The starting design, a 122-residue nanobody directed at a bacterial cytoplasmic protein, had no well-defined position on its target, so none of its contacts could be assigned. All structures and rankings described here were computed predictions, and none was measured in a laboratory.

Target sequence: MENYVSIVKVENNLSVCFYNSSEKVVAIANKMNEINEDAYMHGYNWEAFFNYYLPKYAPDVLEGMGSDPEAGMYVAYYTLSPETEARAEKLVQVITNLIENEELLYQIIENEGNNISWDN

Starting nanobody sequence: QVQLVESGGGVVQPGRSLRLSCAASGFPFSKYRMGWYRQAPGKQRELVASIGRARLFINYADSVKGRFTISRDNSKNTMYLQMNSLKPEDTAVYYCATHRGRPGGEDVPDHWGQGTQVTVSS

Here is the predicted structure of the unmutated complex.
């Protein structure tokens, strides 16, 4: 069973990689898109979602965070430090909690999806 | 409107180098994943290299790995392809493209430049 989110360290960089190709994530993405036609959940739209979600529900991960997604993967990155390792671990938990409690995602997309700046 | 303009192509002998440039305008360049593609006569267009907006994730075709280097300068809205140790097999029209995502994990080209010819012949 493929883990859909992981931390990758390369040199002085720390990345949280959220892969959107796993069967569970694809099924959730399809349901999100059934609810809102703009929620076509490639990695750039997962970025759009997290740009909305994180300031509102988990702002403590944002300091020093950048993003560099591609179609199959949302990527958040930091310069490596003990503080950013803790933020990355928390971001992993935020993503995991959303995917493992997907009804919250569906409620957000239904009620707030038109407030998200989708990249379509 | 999106405009992508390639330059730097030419005719060179095997083993020489060329540097291609892709000048971009009409969109927020720094927000997009970009790629270099090539098309040889009678062949399908193939990905040569791609680069994310923060340069953290770079991909190369196996045939160019170690010889070609993709780069970008977001302050100049320009992407580059440094092509070293050129071979006759590298002869093609080279295109730059913006990428967009598809569900299921595939980046696809969205907008294209006009292309620049690279010819490697002895």
């Amino acid at each position: 069973m493929e883990n859909y989110v992981s931390i990758v360290k390369v040199e002085n960089n720390l990345s949280v990689c959220f892969y959107n190709s796993s069967e569970k994530v694809v099924a959730i993405a399809n349901k999100m898109n059934e609810i809102n036609e703009d929620a076509y959940m490639h990695g750039y739209n997962w970025e759009a979602f997290f740009n909305y979600y994180l300031p509102k529900y988990a702002p403590d991960v944002l300091e020093g965070m950048g993003s560099d997604p591609e179609a199959g993967m949302y990527v958040a990155y930091y310069t490596l430090s003990p503080e950013t390792e803790a933020r990355a671990e928390k971001l992993v938990q935020v993503i995991t909690n959303l995917i493992e409690n997907e009804e919250l995602l569906y409620q957000i997309i239904e009620n707030e999806g038109n407030n998200i700046s989708w990249d379509n | 409107q999106v405009q992508l303009v390639e330059s730097g192509g030419g005719v060179v002998q095997p083993g020489r180098s060329l540097r291609l440039s892709c000048a971009a305008s009409g969109f927020p360049f720094s927000k997009y994943r970009m790629g270099w593609y090539r098309q040889a006569p009678g062949k399908q267009r193939e990905l040569v290299a791609s680069i994310g907006r923060a340069r953290l994730f770079i991909n190369y075709a196996d045939s160019v790995k170690g010889r070609f280097t993709i780069s970008r300068d977001n302050s100049k809205n320009t992407m580059y392809l440094q092509m070293n140790s050129l071979k006759p097999e590298d002869t093609a029209v080279y295109y730059c493209a913006t990428h967009r995502g598809r569900p299921g994990g595939e980046d696809v080209p969205d907008h294209w430049g006009q292309g620049t010819q690279v010819t490697v012949s002895s």

Residues were numbered sequentially along each chain, without an antibody numbering scheme. Each mutant was made from, and compared with, the best design so far.

The first mutant, R102Y/D107T, replaced two charged CDR3 residues with an aromatic ring and a small polar side chain. It ranked worse than the start. Its placement was also uncertain, leaving no contacts to explain the decline.

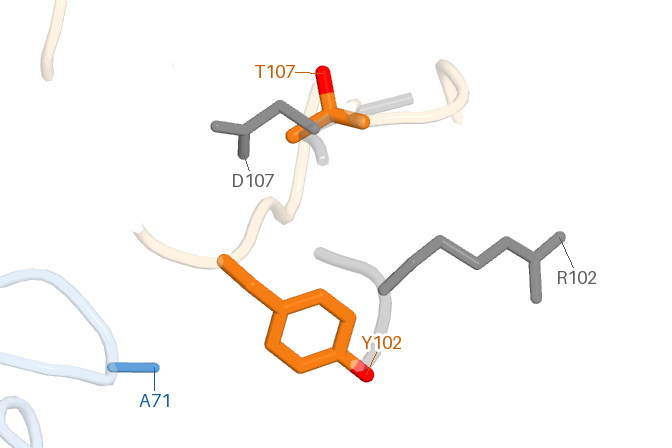
R102Y/D107T near target Ala71, with the old binder laid onto the new pose, old side chains in gray, new ones in orange and target residues in blue. Only one of the repeated predictions is pictured each time, with dashes for its possible hydrogen bonds; the description keeps to bonds found in a majority of the models.

L56R/E106D put a positive charge in place of a CDR2 leucine and shortened an acidic side chain in CDR3. This pair ranked lower, and the nanobody still lacked a definite site.

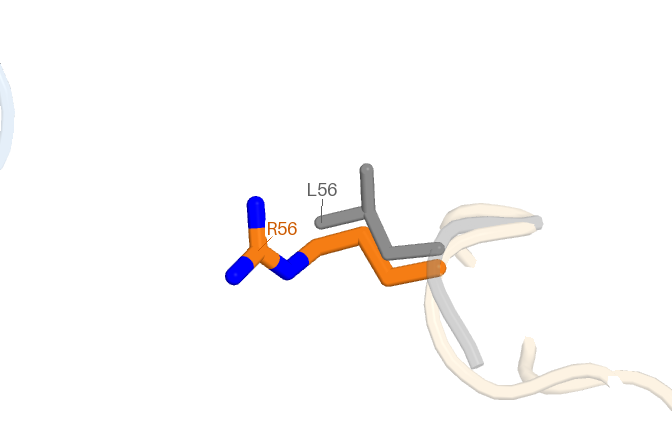
L56R, with the old binder laid onto the new pose and no target residue near enough to draw.

R55G removed a long, charged CDR2 side chain that had no assignable partner. The ranking was essentially unchanged, and the starting design was retained. The new Gly55 only grazed target Asp68, and removing the arginine was apparently insufficient by itself.

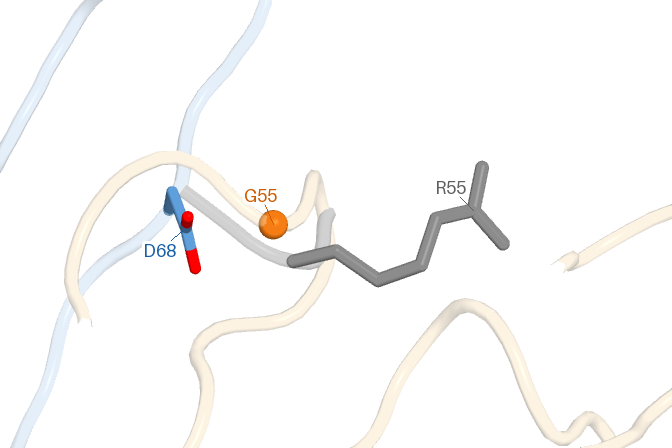
R55G beside target Asp68.

G101D/D107S moved a negative charge along CDR3, adding aspartate at position 101 and replacing it with serine at 107. The mutant was inferior by the score, with no dependable interface from which to infer a cause.

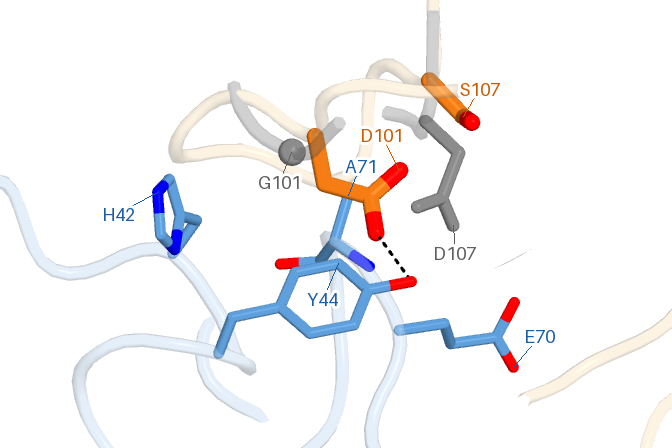
G101D/D107S with target His42, Tyr44, Glu70 and Ala71.

G101I/D107L made the same two positions hydrophobic. It too ranked worse and remained poorly placed, so neither the polar nor the aliphatic pairing helped the starting design.

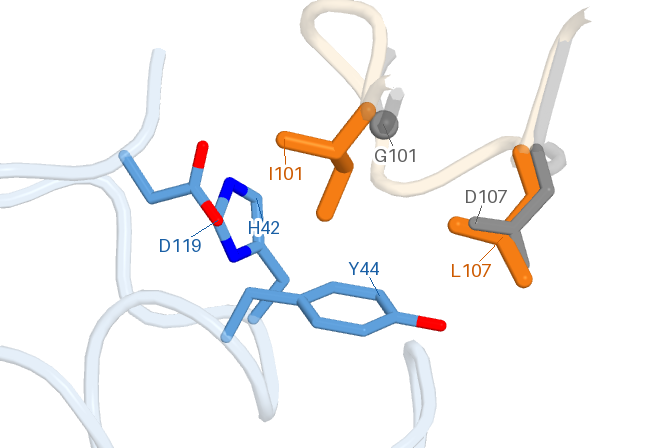
G101I/D107L with target His42, Tyr44 and Asp119, the old binder laid onto the new pose.

In A54R/G105Q, small residues in CDR2 and CDR3 gave way to long, polar ones. The result ranked below the start. The added bulk may have been unwelcome, although the geometry was too uncertain to show this.

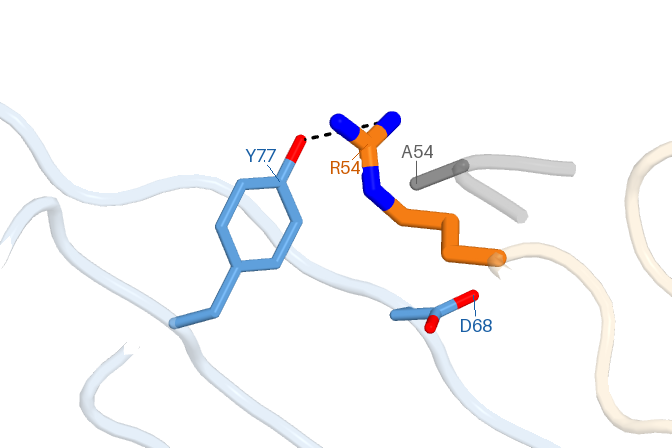
A54R with target Asp68 and Tyr77.

L56Q/R102L made one CDR2 position more polar and one CDR3 position more hydrophobic. It ranked lower, again without a pose firm enough to interpret.

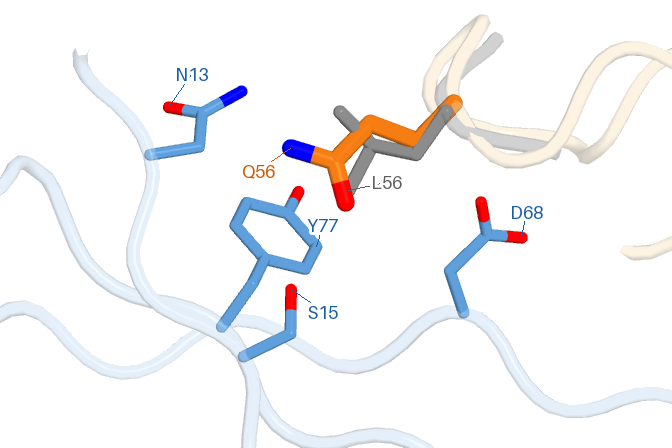
L56Q with target Asn13, Ser15, Asp68 and Tyr77.

G52S/R55G combined the removal of Arg55 with a small hydroxyl side chain nearby in CDR2, where Gly52 had likewise had no identifiable partner. This mutant ranked far better and became the best design so far. The nanobody now took up a defined position, with Ser52 hydrogen-bonded to target Asp68 and Gly55 lightly touching the same residue. Because R55G alone had been neutral, the serine made the difference in that background, plausibly by anchoring CDR2 to an acidic target loop. Whether it also needed the flexibility of Gly55 was not tested.

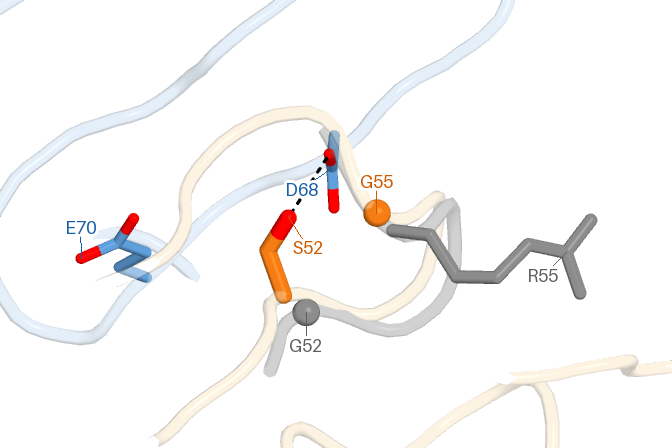
G52S/R55G with target Asp68 and Glu70.

On this new background, G104F/D107Y introduced two aromatic rings into CDR3. Gly104 had made a backbone hydrogen bond to target Tyr40. Asp107 had packed against target Tyr44 and Ala71, hydrogen-bonding to the former and to the backbone of the latter, despite lying near the like charge of target Glu70. The mutant ranked far worse, and its position could no longer be established. Lost hydrogen bonds, crowding or a less flexible loop could each have contributed.

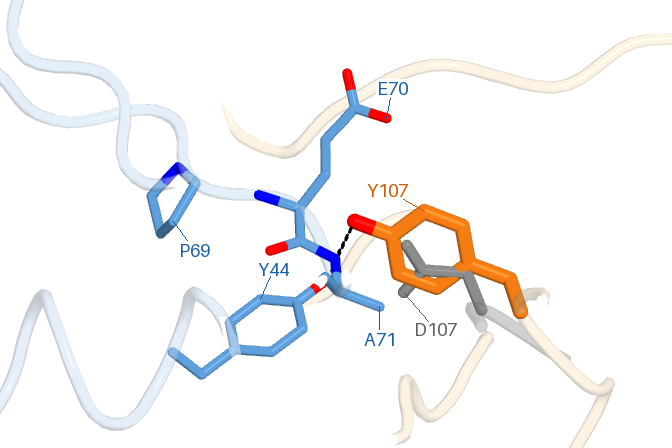
D107Y with target Tyr44, Pro69, Glu70 and Ala71.

R53N/D107Y paired the same tyrosine with a shorter, neutral residue in CDR2. There, Arg53 had formed a salt bridge with target Glu47, rested on Pro69 and made a backbone hydrogen bond to Asp68. This combination also ranked far lower and lost its defined pose. The shared D107Y was a reasonable suspect in both declines, but it was never examined alone.

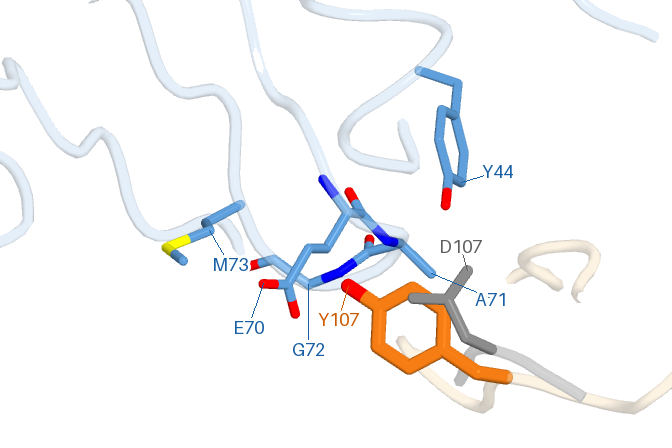
D107Y with target Tyr44, Glu70, Ala71, Gly72 and Met73, the mutant laid onto the earlier design's pose.

R33S/P103G shortened Arg33 of CDR1, which had lain against target Glu70 in a salt bridge, and removed the Pro103 ring of CDR3, which had leaned on target Tyr40. It was inferior by the score. Ser33 only brushed target Tyr44 and Pro69, while Gly103 made a backbone hydrogen bond to Tyr40. That bond probably could not make up for the lost charge pairing and ring packing.

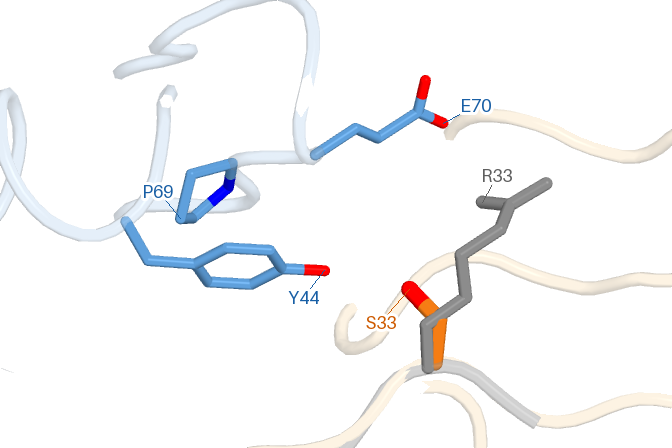
R33S with target Tyr44, Pro69 and Glu70.

V108P altered a CDR3 valine that had made no consistent contact with the target. The mutant ranked far worse and could not be placed reliably. Direct contacts did not explain this, but proline restricts the backbone and may have distorted the loop presenting the neighbouring Asp107.

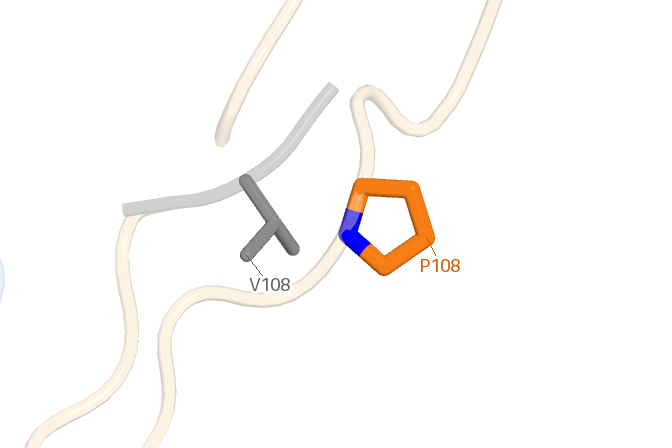
V108P, with the mutant laid onto the earlier design's pose and no target residue within drawing range.

R53Y/F57L changed two CDR2 residues: Arg53, the salt-bridge partner of target Glu47, and Phe57, which had packed against target Cys17, Met73 and Val75. It ranked higher, and both mutations were carried forward. Tyr53 hydrogen-bonded to target Glu47, kept the backbone bond to Asp68 and lay against Tyr44, Asp68 and Pro69. Leu57 retained target Met73 and Val75 and touched Glu70 in place of Cys17, while binder Leu56 lost its contact with target Asn13. The broader packing of the tyrosine may have outweighed the lost salt bridge, although the two mutations were not separated.

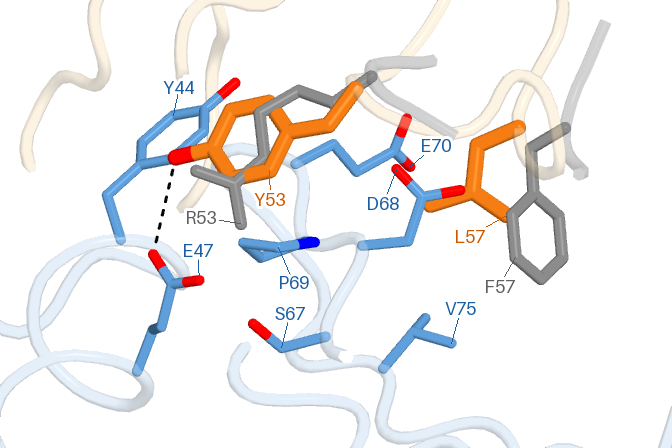
R53Y/F57L with target Tyr44, Glu47, Ser67, Asp68, Pro69, Glu70 and Val75.

S52N/Y53L then enlarged the serine bonded to target Asp68 and substituted leucine for the tyrosine that reached target Tyr44 and Glu47. It ranked far below the best design so far, and its placement became uncertain. Asparagine may have fitted the serine's site poorly, and a leucine side chain cannot hydrogen-bond to Glu47, so either change could have been responsible.

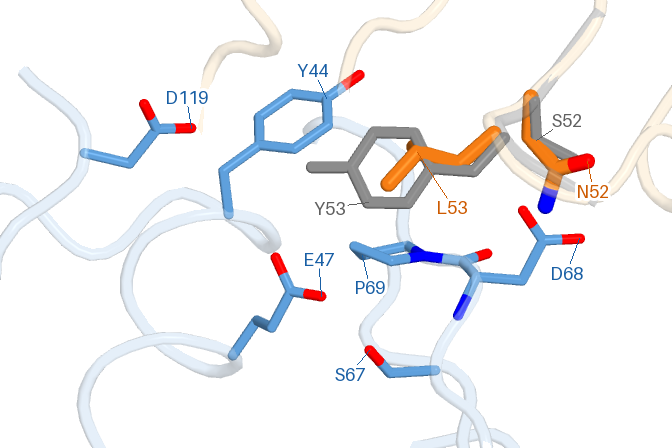
S52N/Y53L with target Tyr44, Glu47, Asp68 and Pro69 among the residues drawn, the mutant laid onto the earlier design's pose.

R102T exchanged a CDR3 arginine, in only glancing contact with target Tyr40 and His42, for a short, neutral residue. This mutant was superior by the score and was kept. Thr102 merely skimmed His42, so the contacts offered no clear explanation. A compact side chain may have suited the loop, consistent with the lower ranks of the tyrosine and leucine mutants, though those carried second mutations and a different background.

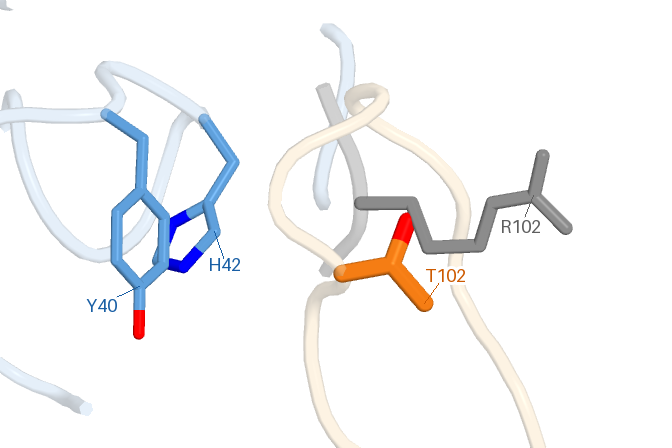
R102T with target Tyr40 and His42.

The best design overall was therefore G52S/R53Y/R55G/F57L/R102T, which ranked far better than the start and had a confidently predicted interface.

Final nanobody sequence: QVQLVESGGGVVQPGRSLRLSCAASGFPFSKYRMGWYRQAPGKQRELVASISYAGLLINYADSVKGRFTISRDNSKNTMYLQMNSLKPEDTAVYYCATHRGTPGGEDVPDHWGQGTQVTVSS

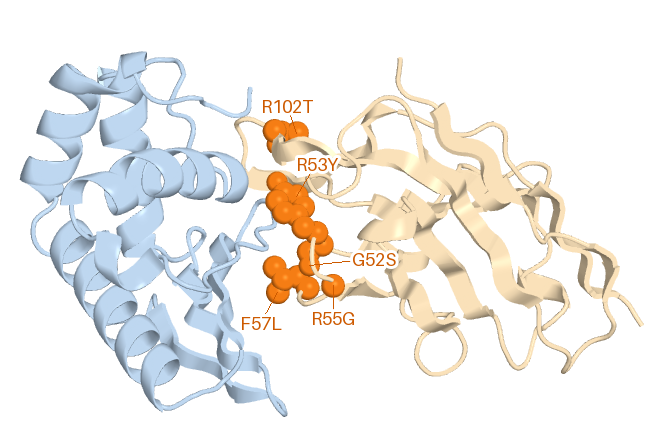
The whole final complex, with the target in pale blue, the binder in pale orange and side chains differing from the start as orange spheres.

Taken together, the predictions favored a binder whose CDR2 closed around target Asp68, with a small hydroxyl side chain at position 52 and backbone hydrogen bonds from residues 53 to 56. The preferred loop had a hydrogen-bonding aromatic at 53, facing target Tyr44 and Glu47, followed by small residues at 54 and 55. Leucines supplied further packing, Leu56 against target Tyr77 and once more Asn13, and Leu57 against target Met73 and Val75. In CDR1, the positive charges of Lys31 and Arg33 paired with target Glu47 and Glu70, respectively. In CDR3, the favored arrangement had threonine at 102, Pro103 on target Tyr40 and Asp107 hydrogen-bonded to target Tyr44 and the Ala71 backbone. The predictions argued against proline at 108 and, with the caution owed to paired mutations, against bulky rings at 104 and 107, shortening Arg33, or replacing Ser52 and Tyr53 with asparagine and leucine.